User: How can an antibody grip a surface that mixes greasy side chains, exposed strand backbone and scattered acids? The target is a DUF3024 domain-containing protein from Vibrio.

Target sequence: MSVVNLILHQLEKAAELACHRRNQNLPFEVGTANYAVVEQGVVFMQNHYKMDSNHSDYSSVVAKITYTEHPLYWSLWLRQETQGTETWIPYEYLSGSRTLKEVIEVVVMDPHNSIWFQK

Starting antibody Fv: VH: QVQLQESGPGLVKPSETLSVTCTVSGGSISSGNYYWGWIRQPPGKGLEWIGSIFNGAFKYYNPSLKSRVTISVDTSKNQFSLKLSSVTAADTAVYYCARNGGPPRSRTGSRFPGYFLHWGQGTLVTVSS VL: DIQMTQSPSTLSASVGDSVTITCRASQSISSYLAWYQQKPGKAPKLLIYKASNLQSGVPSRFSGSGSGTEFTLTISSLQPDDFATYYCQQEYSLEWTFGQGTKLEIK

This is the structural model for those sequences.
């Protein structure tokens, strides 16, 4: 069995829980936090609803967690768009950790209010 | 409804690069966040996932093909493309493009679906001298 | 990656029969498994997602079950339209993989 599948599984479970915890604190009309799997990581998204409340109007990718395997290390990135070009910048208050829980708590708590509600 | 249509060369010589393009209509490849994928099927054989791209930028590939595969997006033409380098007869297949089922609405923190709901009709590419 | 093994490879049956196709994963995939039907010359068609959820427009004689490593697709009261090849796909994690297929042939 590939060790990569186990690491990604751990990350997916953590991302699912993070989005669930995030959603517990979101006003219903704002929408939902969800995630998608990408190569060696996950991306976090904020789904936005139309005024009719039955359909997502659009999704904004806001952050991602990536990992390395040797050593096992978790990196947190924010999405930034500059002049039509999307780039990823390290999260300045915690760019990475050997502990996935530490990175996940930052995503959930968003202590500087800079992860989920970017432009 | 979103519709996908593959176009490809039909015939490619061994050692060259296979290139297939998926044209999307009835929706925008740049609107919303979806997995856009390539799946192939050798004649008379099963389905093999080649790779996918999410949100125009995030790519992942089948490990057995990763060294030879590139997926790219052209948003101005509403297209995404597959390039497979150094082909052999084993790369002869019908090539399908497909999109996942779309963003979840659930507040439980569900992930984007990994199943493919919308498929193109496929295009055969033969690798032969 | 997660390997998916289908059985049987070929299944012969008559109209009106009930059949079961099995898919086994090399590791737990929870309930994240999809089933597809494919007819000659056509793209695959999604039947079931997340092990047991019937896709819109799919007849109720199709049903799926299972979790963990073992999954089944059951087709009750076979119709002529059901003779096709069936594929499972794990939708659990990175490097999505398909089973090798089960061809359902008319006896």
């Amino acid at each position: 069995m590939s060790v990569v599948n186990l690491i990604l599984h751990q990350l997916e479970k953590a991302a699912e829980l993070a989005c669930h915890r995030r959603n517990q604190n979101l006003p219903f009309e704002v929408g939902t936090a969800n995630y998608a799997v990408v190569e060696q990581g996950v991306v976090f998204m904020q789904n936005h609803y139309k005024m009719d409340s039955n359909h997502s109007d659009y999704s904004s990718v806001v952050a991602k967690i990536t990992y390395t395997e040797h050593p096992l290390y978790w990196s947190l990135w924010l999405r930034q768009e500059t002049q039509g070009t999307e780039t990823w910048i390290p999260y300045e208050y915690l760019s990475g950790s050997r502990t996935l829980k530490e990175v996940i708590e930052v995503v959930v708590m968003d202590p500087h209010n800079s992860i989920w509600f970017q432009k | 409804q979103v519709q996908l249509q593959e176009s490809g060369p039909g015939l490619v010589k061994p050692s060259e690069t296979l290139s297939v393009t998926c044209t999307v209509s009835g929706g925008s490849i740049s609107s919303g966040n979806y997995y856009w994928g390539w799946i192939r099927q050798p004649p008379g054989k099963g389905l093999e996932w080649i790779g996918s791209i999410f949100n125009g930028a995030f790519k992942y590939y089948n490990p057995s093909l990763k060294s030879r595969v590139t997926i790219s997006v052209d948003t101005s033409k509403n297209q995404f493309s597959l390039k497979l380098s150094s082909v052999t007869a084993a790369d002869t297949a019908v090539y399908y493009c497909a999109r996942n089922g779309g963003p979840p609405r659930s507040r439980t923190g569900s992930r984007f679906p990994g199943y493919f709901l919308h498929w193109g009709q496929g295009t055969l590419v033969t690798v032969s001298s | 990656d997660i390997q998916m093994t289908q059985s049987p490879s070929t299944l012969s049956a008559s109209v009106g029969d009930s059949v079961t196709i099995t898919c086994r994963a090399s590791q737990s995939i929870s309930s994240y498994l999809a089933w597809y039907q494919q007819k000659p010359g056509k793209a695959p068609k999604l039947l079931i997602y997340k092990a047991s959820n019937l896709q819109s427009g799919v007849p109720s004689r199709f049903s799926g079950s299972g979790s963990g490593t073992e999954f089944t697709l059951t087709i009750s009261s076979l119709q002529p339209d059901d003779f096709a090849t069936y594929y499972c796909q794990q939708e659990y994690s990175l490097e999505w993989t398909f089973g090798q297929g089960t061809k359902l042939e008319i006896k």

Model: It has to cover the nonpolar patches while finding partners for the polar groups it buries. Every structure and outcome here is a computed prediction, with nothing measured. Numbering runs sequentially along each chain.

User: What does heavy-chain Thr108→His/Ser110→Lys do?

Model: It ranks worse than the start, which remains the incumbent. In CDR-H3, Thr108 grazed target Glu16 and His20, and Ser110 made a backbone hydrogen bond to target Asn34. The variant has no reliable pose, leaving the cause open.

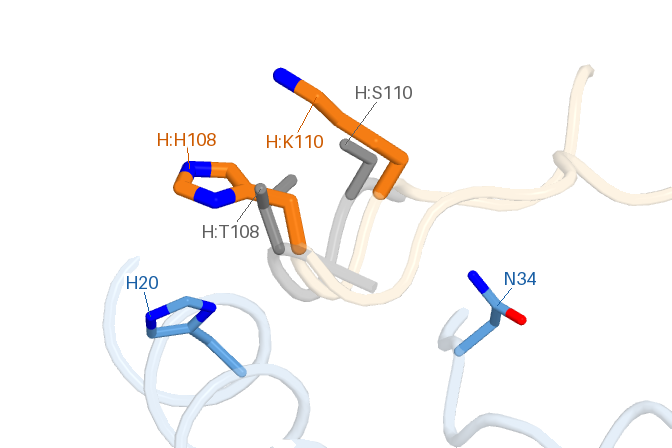
Heavy-chain Thr108→His/Ser110→Lys near target His20 and Asn34, with old side chains gray, new ones orange and target residues blue. Only one of the repeated predictions is pictured each time, with dashes for its possible hydrogen bonds; the discussion ignores those that don't recur across predictions.

User: And heavy-chain Phe54→Leu/Arg105→Tyr/Phe112→Asn?

Model: By the model, that is less likely to bind. Both phenylalanines rested on target Ala36 and Met45, while Arg105 lay against target Tyr49 and Asn54. Lost nonpolar contact could matter, but the placement is uncertain and no single change can be blamed.

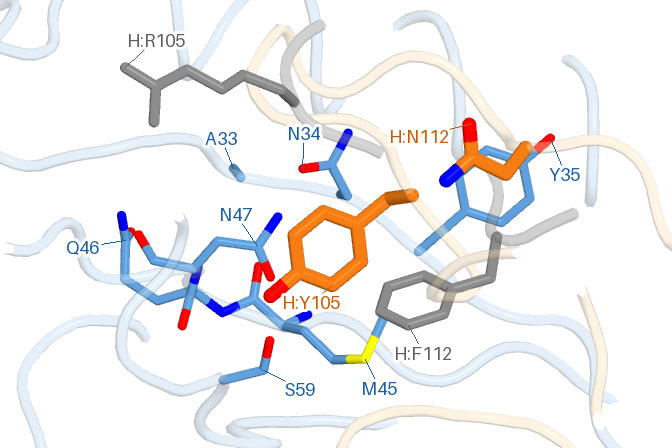
Heavy-chain Arg105→Tyr/Phe112→Asn, overlaid on the earlier pose near target Tyr35, Met45 and Asn47.

User: What about heavy-chain Phe112→Ser alone?

Model: It ranks better and becomes the incumbent. Serine gives up target Met45 but keeps the Ala36 contact and the backbone-to-backbone hydrogen bond with Tyr35. Heavy-chain Arg107 also gains a hydrogen bond to target Thr32. A smaller side chain may let CDR-H3 settle more easily along the strand.

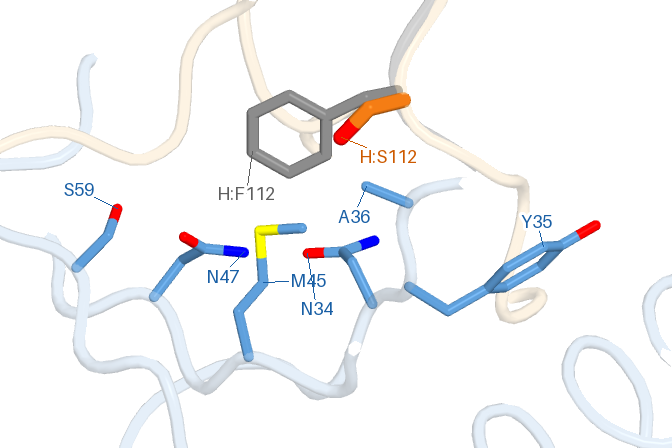
Heavy-chain Phe112→Ser beside target Tyr35, Ala36 and Met45.

User: How does heavy-chain Arg105→His/Arg107→Asn/Ser112→Ala compare?

Model: It ranks about level, so the incumbent stays. His105 keeps target Tyr49 and adds Asn54, and Ala112 preserves serine's contacts. Asn107 holds target Asn23 but loses arginine's reach to Leu26, Phe28, Gly31 and Thr32. Either those contacts add little or the changes offset one another.

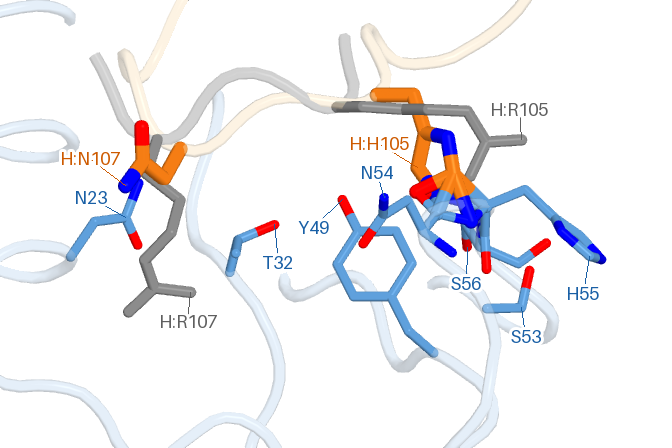
Heavy-chain Arg105→His/Arg107→Asn near target Asn23, Thr32, Tyr49 and Asn54.

User: What happens with heavy-chain Asn33→Asp?

Model: The design ranks far worse and has no dependable pose. This CDR-H1 asparagine sat against target Met45 and Ser59. Aspartate is similar in shape, so the likely costs are burying a charge and losing a hydrogen-bond donor.

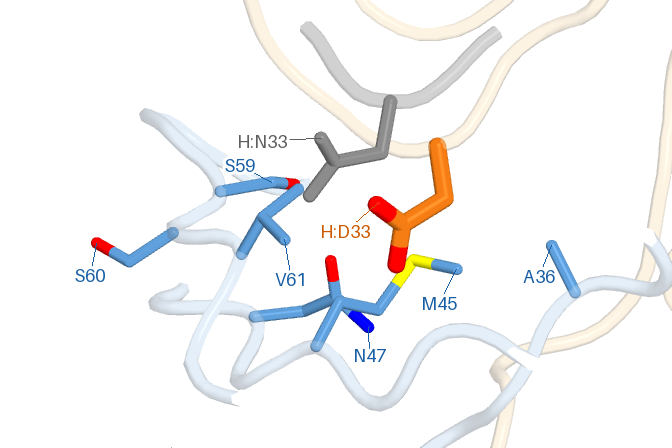
Heavy-chain Asn33→Asp, overlaid on the earlier pose near target Met45 and Ser59.

User: And heavy-chain Phe54→Glu?

Model: The model makes it far less likely to bind. The CDR-H2 ring covered target Ala36, Val43 and Met45. Glutamate cannot be placed with confidence, but that greasy patch would presumably offer a carboxylate nothing in exchange for its water.

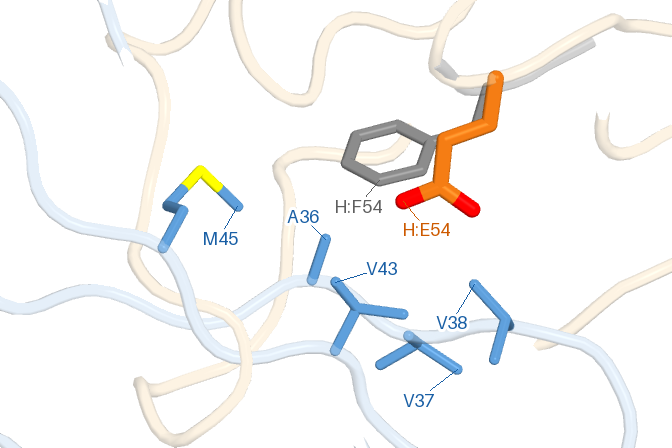
Heavy-chain Phe54→Glu, overlaid on the earlier pose near target Ala36, Val43 and Met45.

User: How about heavy-chain Asn33→Lys/Ser106→Asn?

Model: This ranks far worse, with no trustworthy pose. Ser106 only brushed target Thr32 and Asn34, whereas Asn33 nestled against Met45 and Ser59. Taken with the aspartate result, this suggests position 33 dislikes either charge, though Asn106 may contribute.

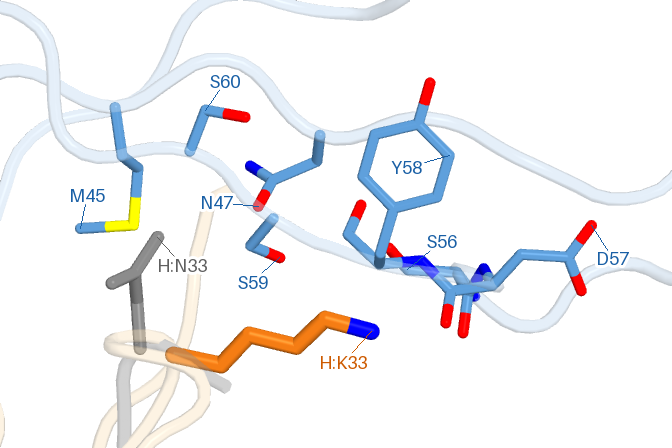
Heavy-chain Asn33→Lys, overlaid on the earlier pose near target Met45, Asn47 and Ser59.

User: What does light-chain Glu95→Tyr do?

Model: The model finds it more likely to bind, and it is carried forward. The CDR-L3 glutamate had no lasting target contact, while tyrosine lies against target Glu39 and hydrogen-bonds to it. Replacing an acid with a neutral donor plausibly suits that acidic neighbor.

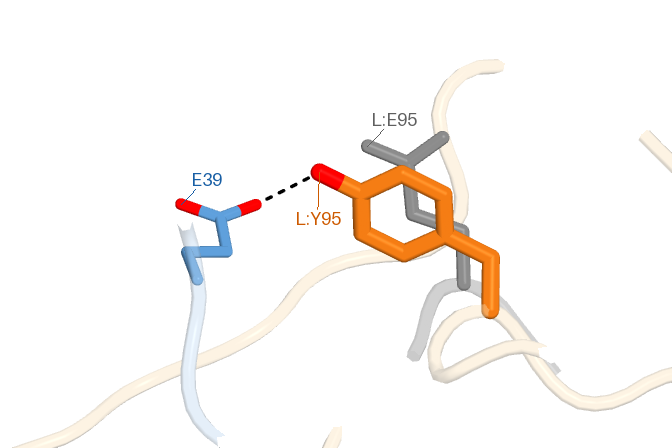
Light-chain Glu95→Tyr beside target Glu39.

User: And heavy-chain Gly56→Arg?

Model: The ranking is essentially unchanged, and the incumbent stands. Glycine made no steady contact from CDR-H2. Arginine forms a salt bridge with target Glu86 but also approaches Arg79, so attraction and repulsion may cancel.

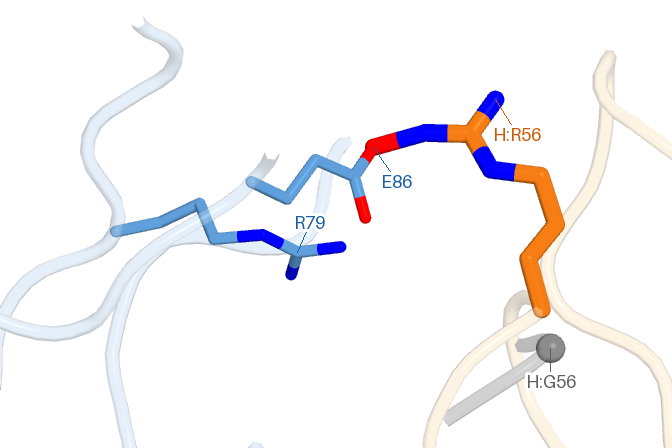
Heavy-chain Gly56→Arg near target Arg79 and Glu86.

User: What of heavy-chain Tyr34→His/Tyr60→His/Arg111→Phe?

Model: It ranks far worse. Tyr34 had no regular target contact, Tyr60 leaned on target Val38 and Glu39, and Arg111 paired with Glu12 while resting on Tyr35. Phenylalanine cannot make that salt bridge, which is one possible cause, but the pose is unresolved and the histidines could also matter.

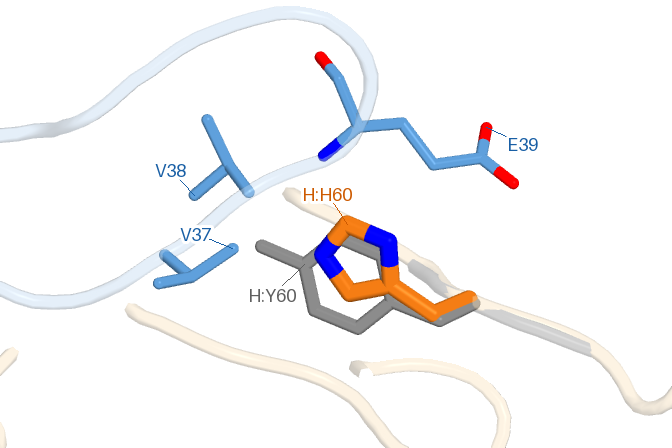
Heavy-chain Tyr60→His, overlaid on the earlier pose near target Val38 and Glu39.

User: How does heavy-chain Gly56→Arg/Ser110→Tyr fare?

Model: It ranks better, and both changes enter the incumbent. Tyr110 keeps the backbone bond to target Asn34 and adds one to Tyr35. It also packs along the helix at Glu16, Cys19, His20 and Asn23, hydrogen-bonding to Glu16 and His20. The pose shifts, and Arg56 stays near target Arg79 without its salt bridge. Since Arg56 alone made no clear difference, the tyrosine probably drives the gain by spanning helix and strand.

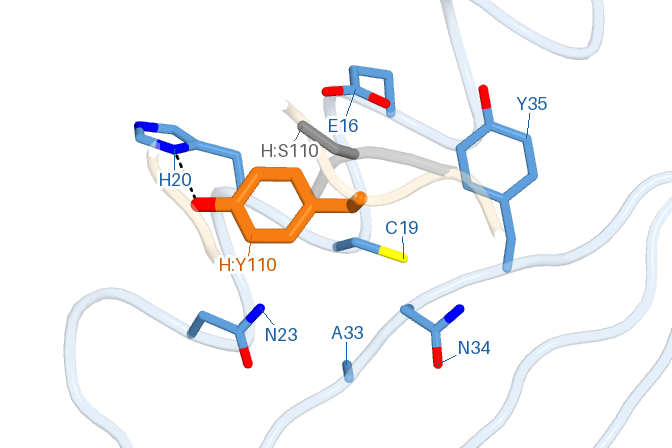
Heavy-chain Ser110→Tyr among target Glu16, Cys19, His20, Asn23, Asn34 and Tyr35.

User: What about heavy-chain Arg111→Lys with light-chain Ser93→Tyr?

Model: That pair is less likely to bind, by the model, and is set aside. Lysine keeps the contacts with target Glu12 and Tyr35, and Tyr93 reaches target His9 where serine had no steady partner. Elsewhere, heavy-chain Tyr110 loses its Glu16 bond and Asn23 packing, while Arg105 gains a salt bridge to target Asp57. These mixed shifts give no clear explanation.

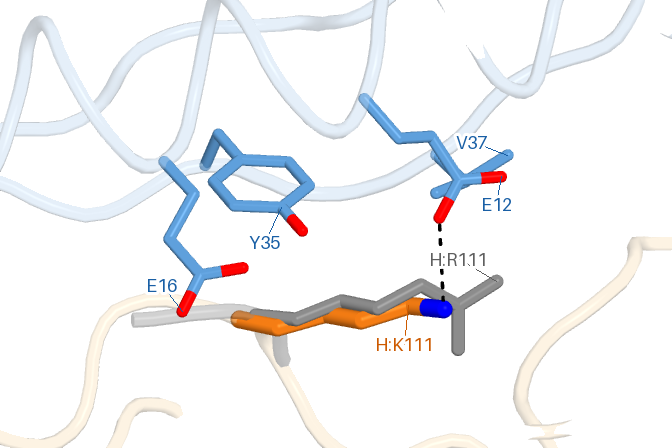
Heavy-chain Arg111→Lys near target Glu12, Glu16 and Tyr35.

User: And heavy-chain Arg111→Ser/Pro113→Asn/Gly114→Leu?

Model: It ranks far worse, and no convincing pose emerges. Serine cannot reproduce the salt bridge to target Glu12. Pro113 and Gly114 had no stable target contacts, but replacing them could reshape CDR-H3, so the charge may not be the whole story.

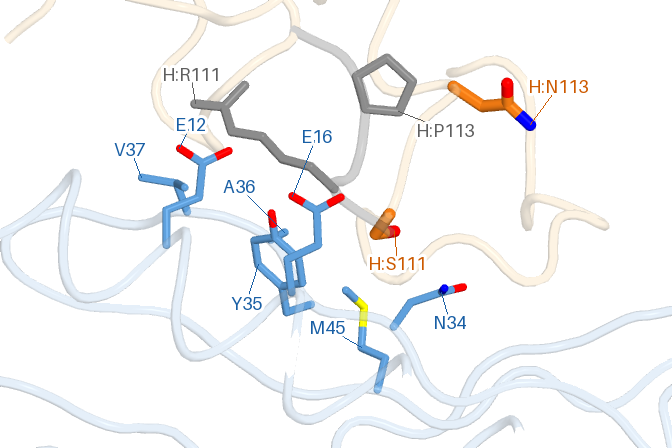
Heavy-chain Arg111→Ser/Pro113→Asn near target Glu12, Asn34 and Tyr35.

User: What about heavy-chain Arg111→Lys/Gly114→Leu with light-chain Ser93→Tyr?

Model: This ranks better and takes over as the incumbent. Lys111 keeps the target Glu12 salt bridge and Tyr35 contact. Tyr93 now packs against target Leu8 and Val37 and hydrogen-bonds to the Gln40 backbone. Leu114 makes no steady target contact, yet it is the only difference from the earlier lysine and tyrosine design that ranked worse. It may act indirectly, by shaping CDR-H3 or its fit against the light chain.

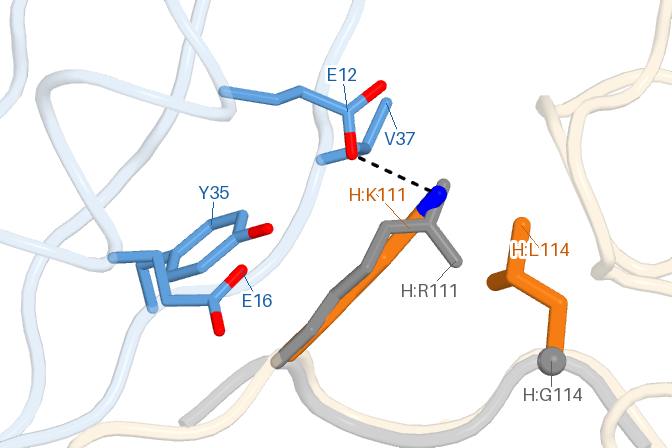
Heavy-chain Arg111→Lys/Gly114→Leu near target Glu12, Tyr35 and Val37.

User: Which design is best overall?

Model: That one, carrying heavy-chain Gly56→Arg/Ser110→Tyr/Arg111→Lys/Phe112→Ser/Gly114→Leu and light-chain Ser93→Tyr/Glu95→Tyr. It ranks far better than the start, though its predicted interface is only moderately confident.

Final sequence: VH: QVQLQESGPGLVKPSETLSVTCTVSGGSISSGNYYWGWIRQPPGKGLEWIGSIFNRAFKYYNPSLKSRVTISVDTSKNQFSLKLSSVTAADTAVYYCARNGGPPRSRTGYKSPLYFLHWGQGTLVTVSS VL: DIQMTQSPSTLSASVGDSVTITCRASQSISSYLAWYQQKPGKAPKLLIYKASNLQSGVPSRFSGSGSGTEFTLTISSLQPDDFATYYCQQEYYLYWTFGQGTKLEIK

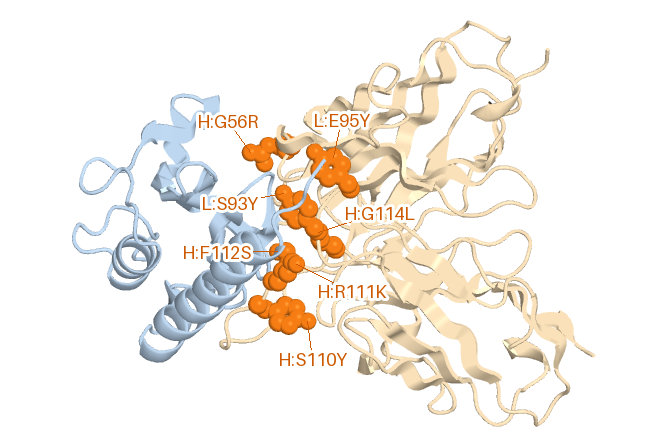
The whole final complex, with the target pale blue, the binder pale orange and side chains that differ from the start as orange spheres.

User: So what does this target want from a binder?

Model: The predictions favor CDR-H3 backbone bonding along target Asn34 and Tyr35, with a small residue at heavy-chain 112 and a positive one at 111 facing target Glu12. Lysine there came out ahead only alongside Leu114. Tyrosine is favored at heavy-chain 110, although its helix contacts do not persist in the final model.

They also favor an aromatic ring at heavy-chain 54 over target Ala36, Val43 and Met45, and a neutral amide at heavy-chain 33 beside target Ser59. On the light chain, tyrosine at 95 partners target Glu39, and tyrosine at 93 can cover target Leu8 and Val37, though its own contribution was never isolated.

They argue against charge at heavy-chain 33, an acid at 54 and, more tentatively, losing the positive charge at 111. A new salt bridge beside a like charge, as at heavy-chain 56, brings no predicted gain by itself.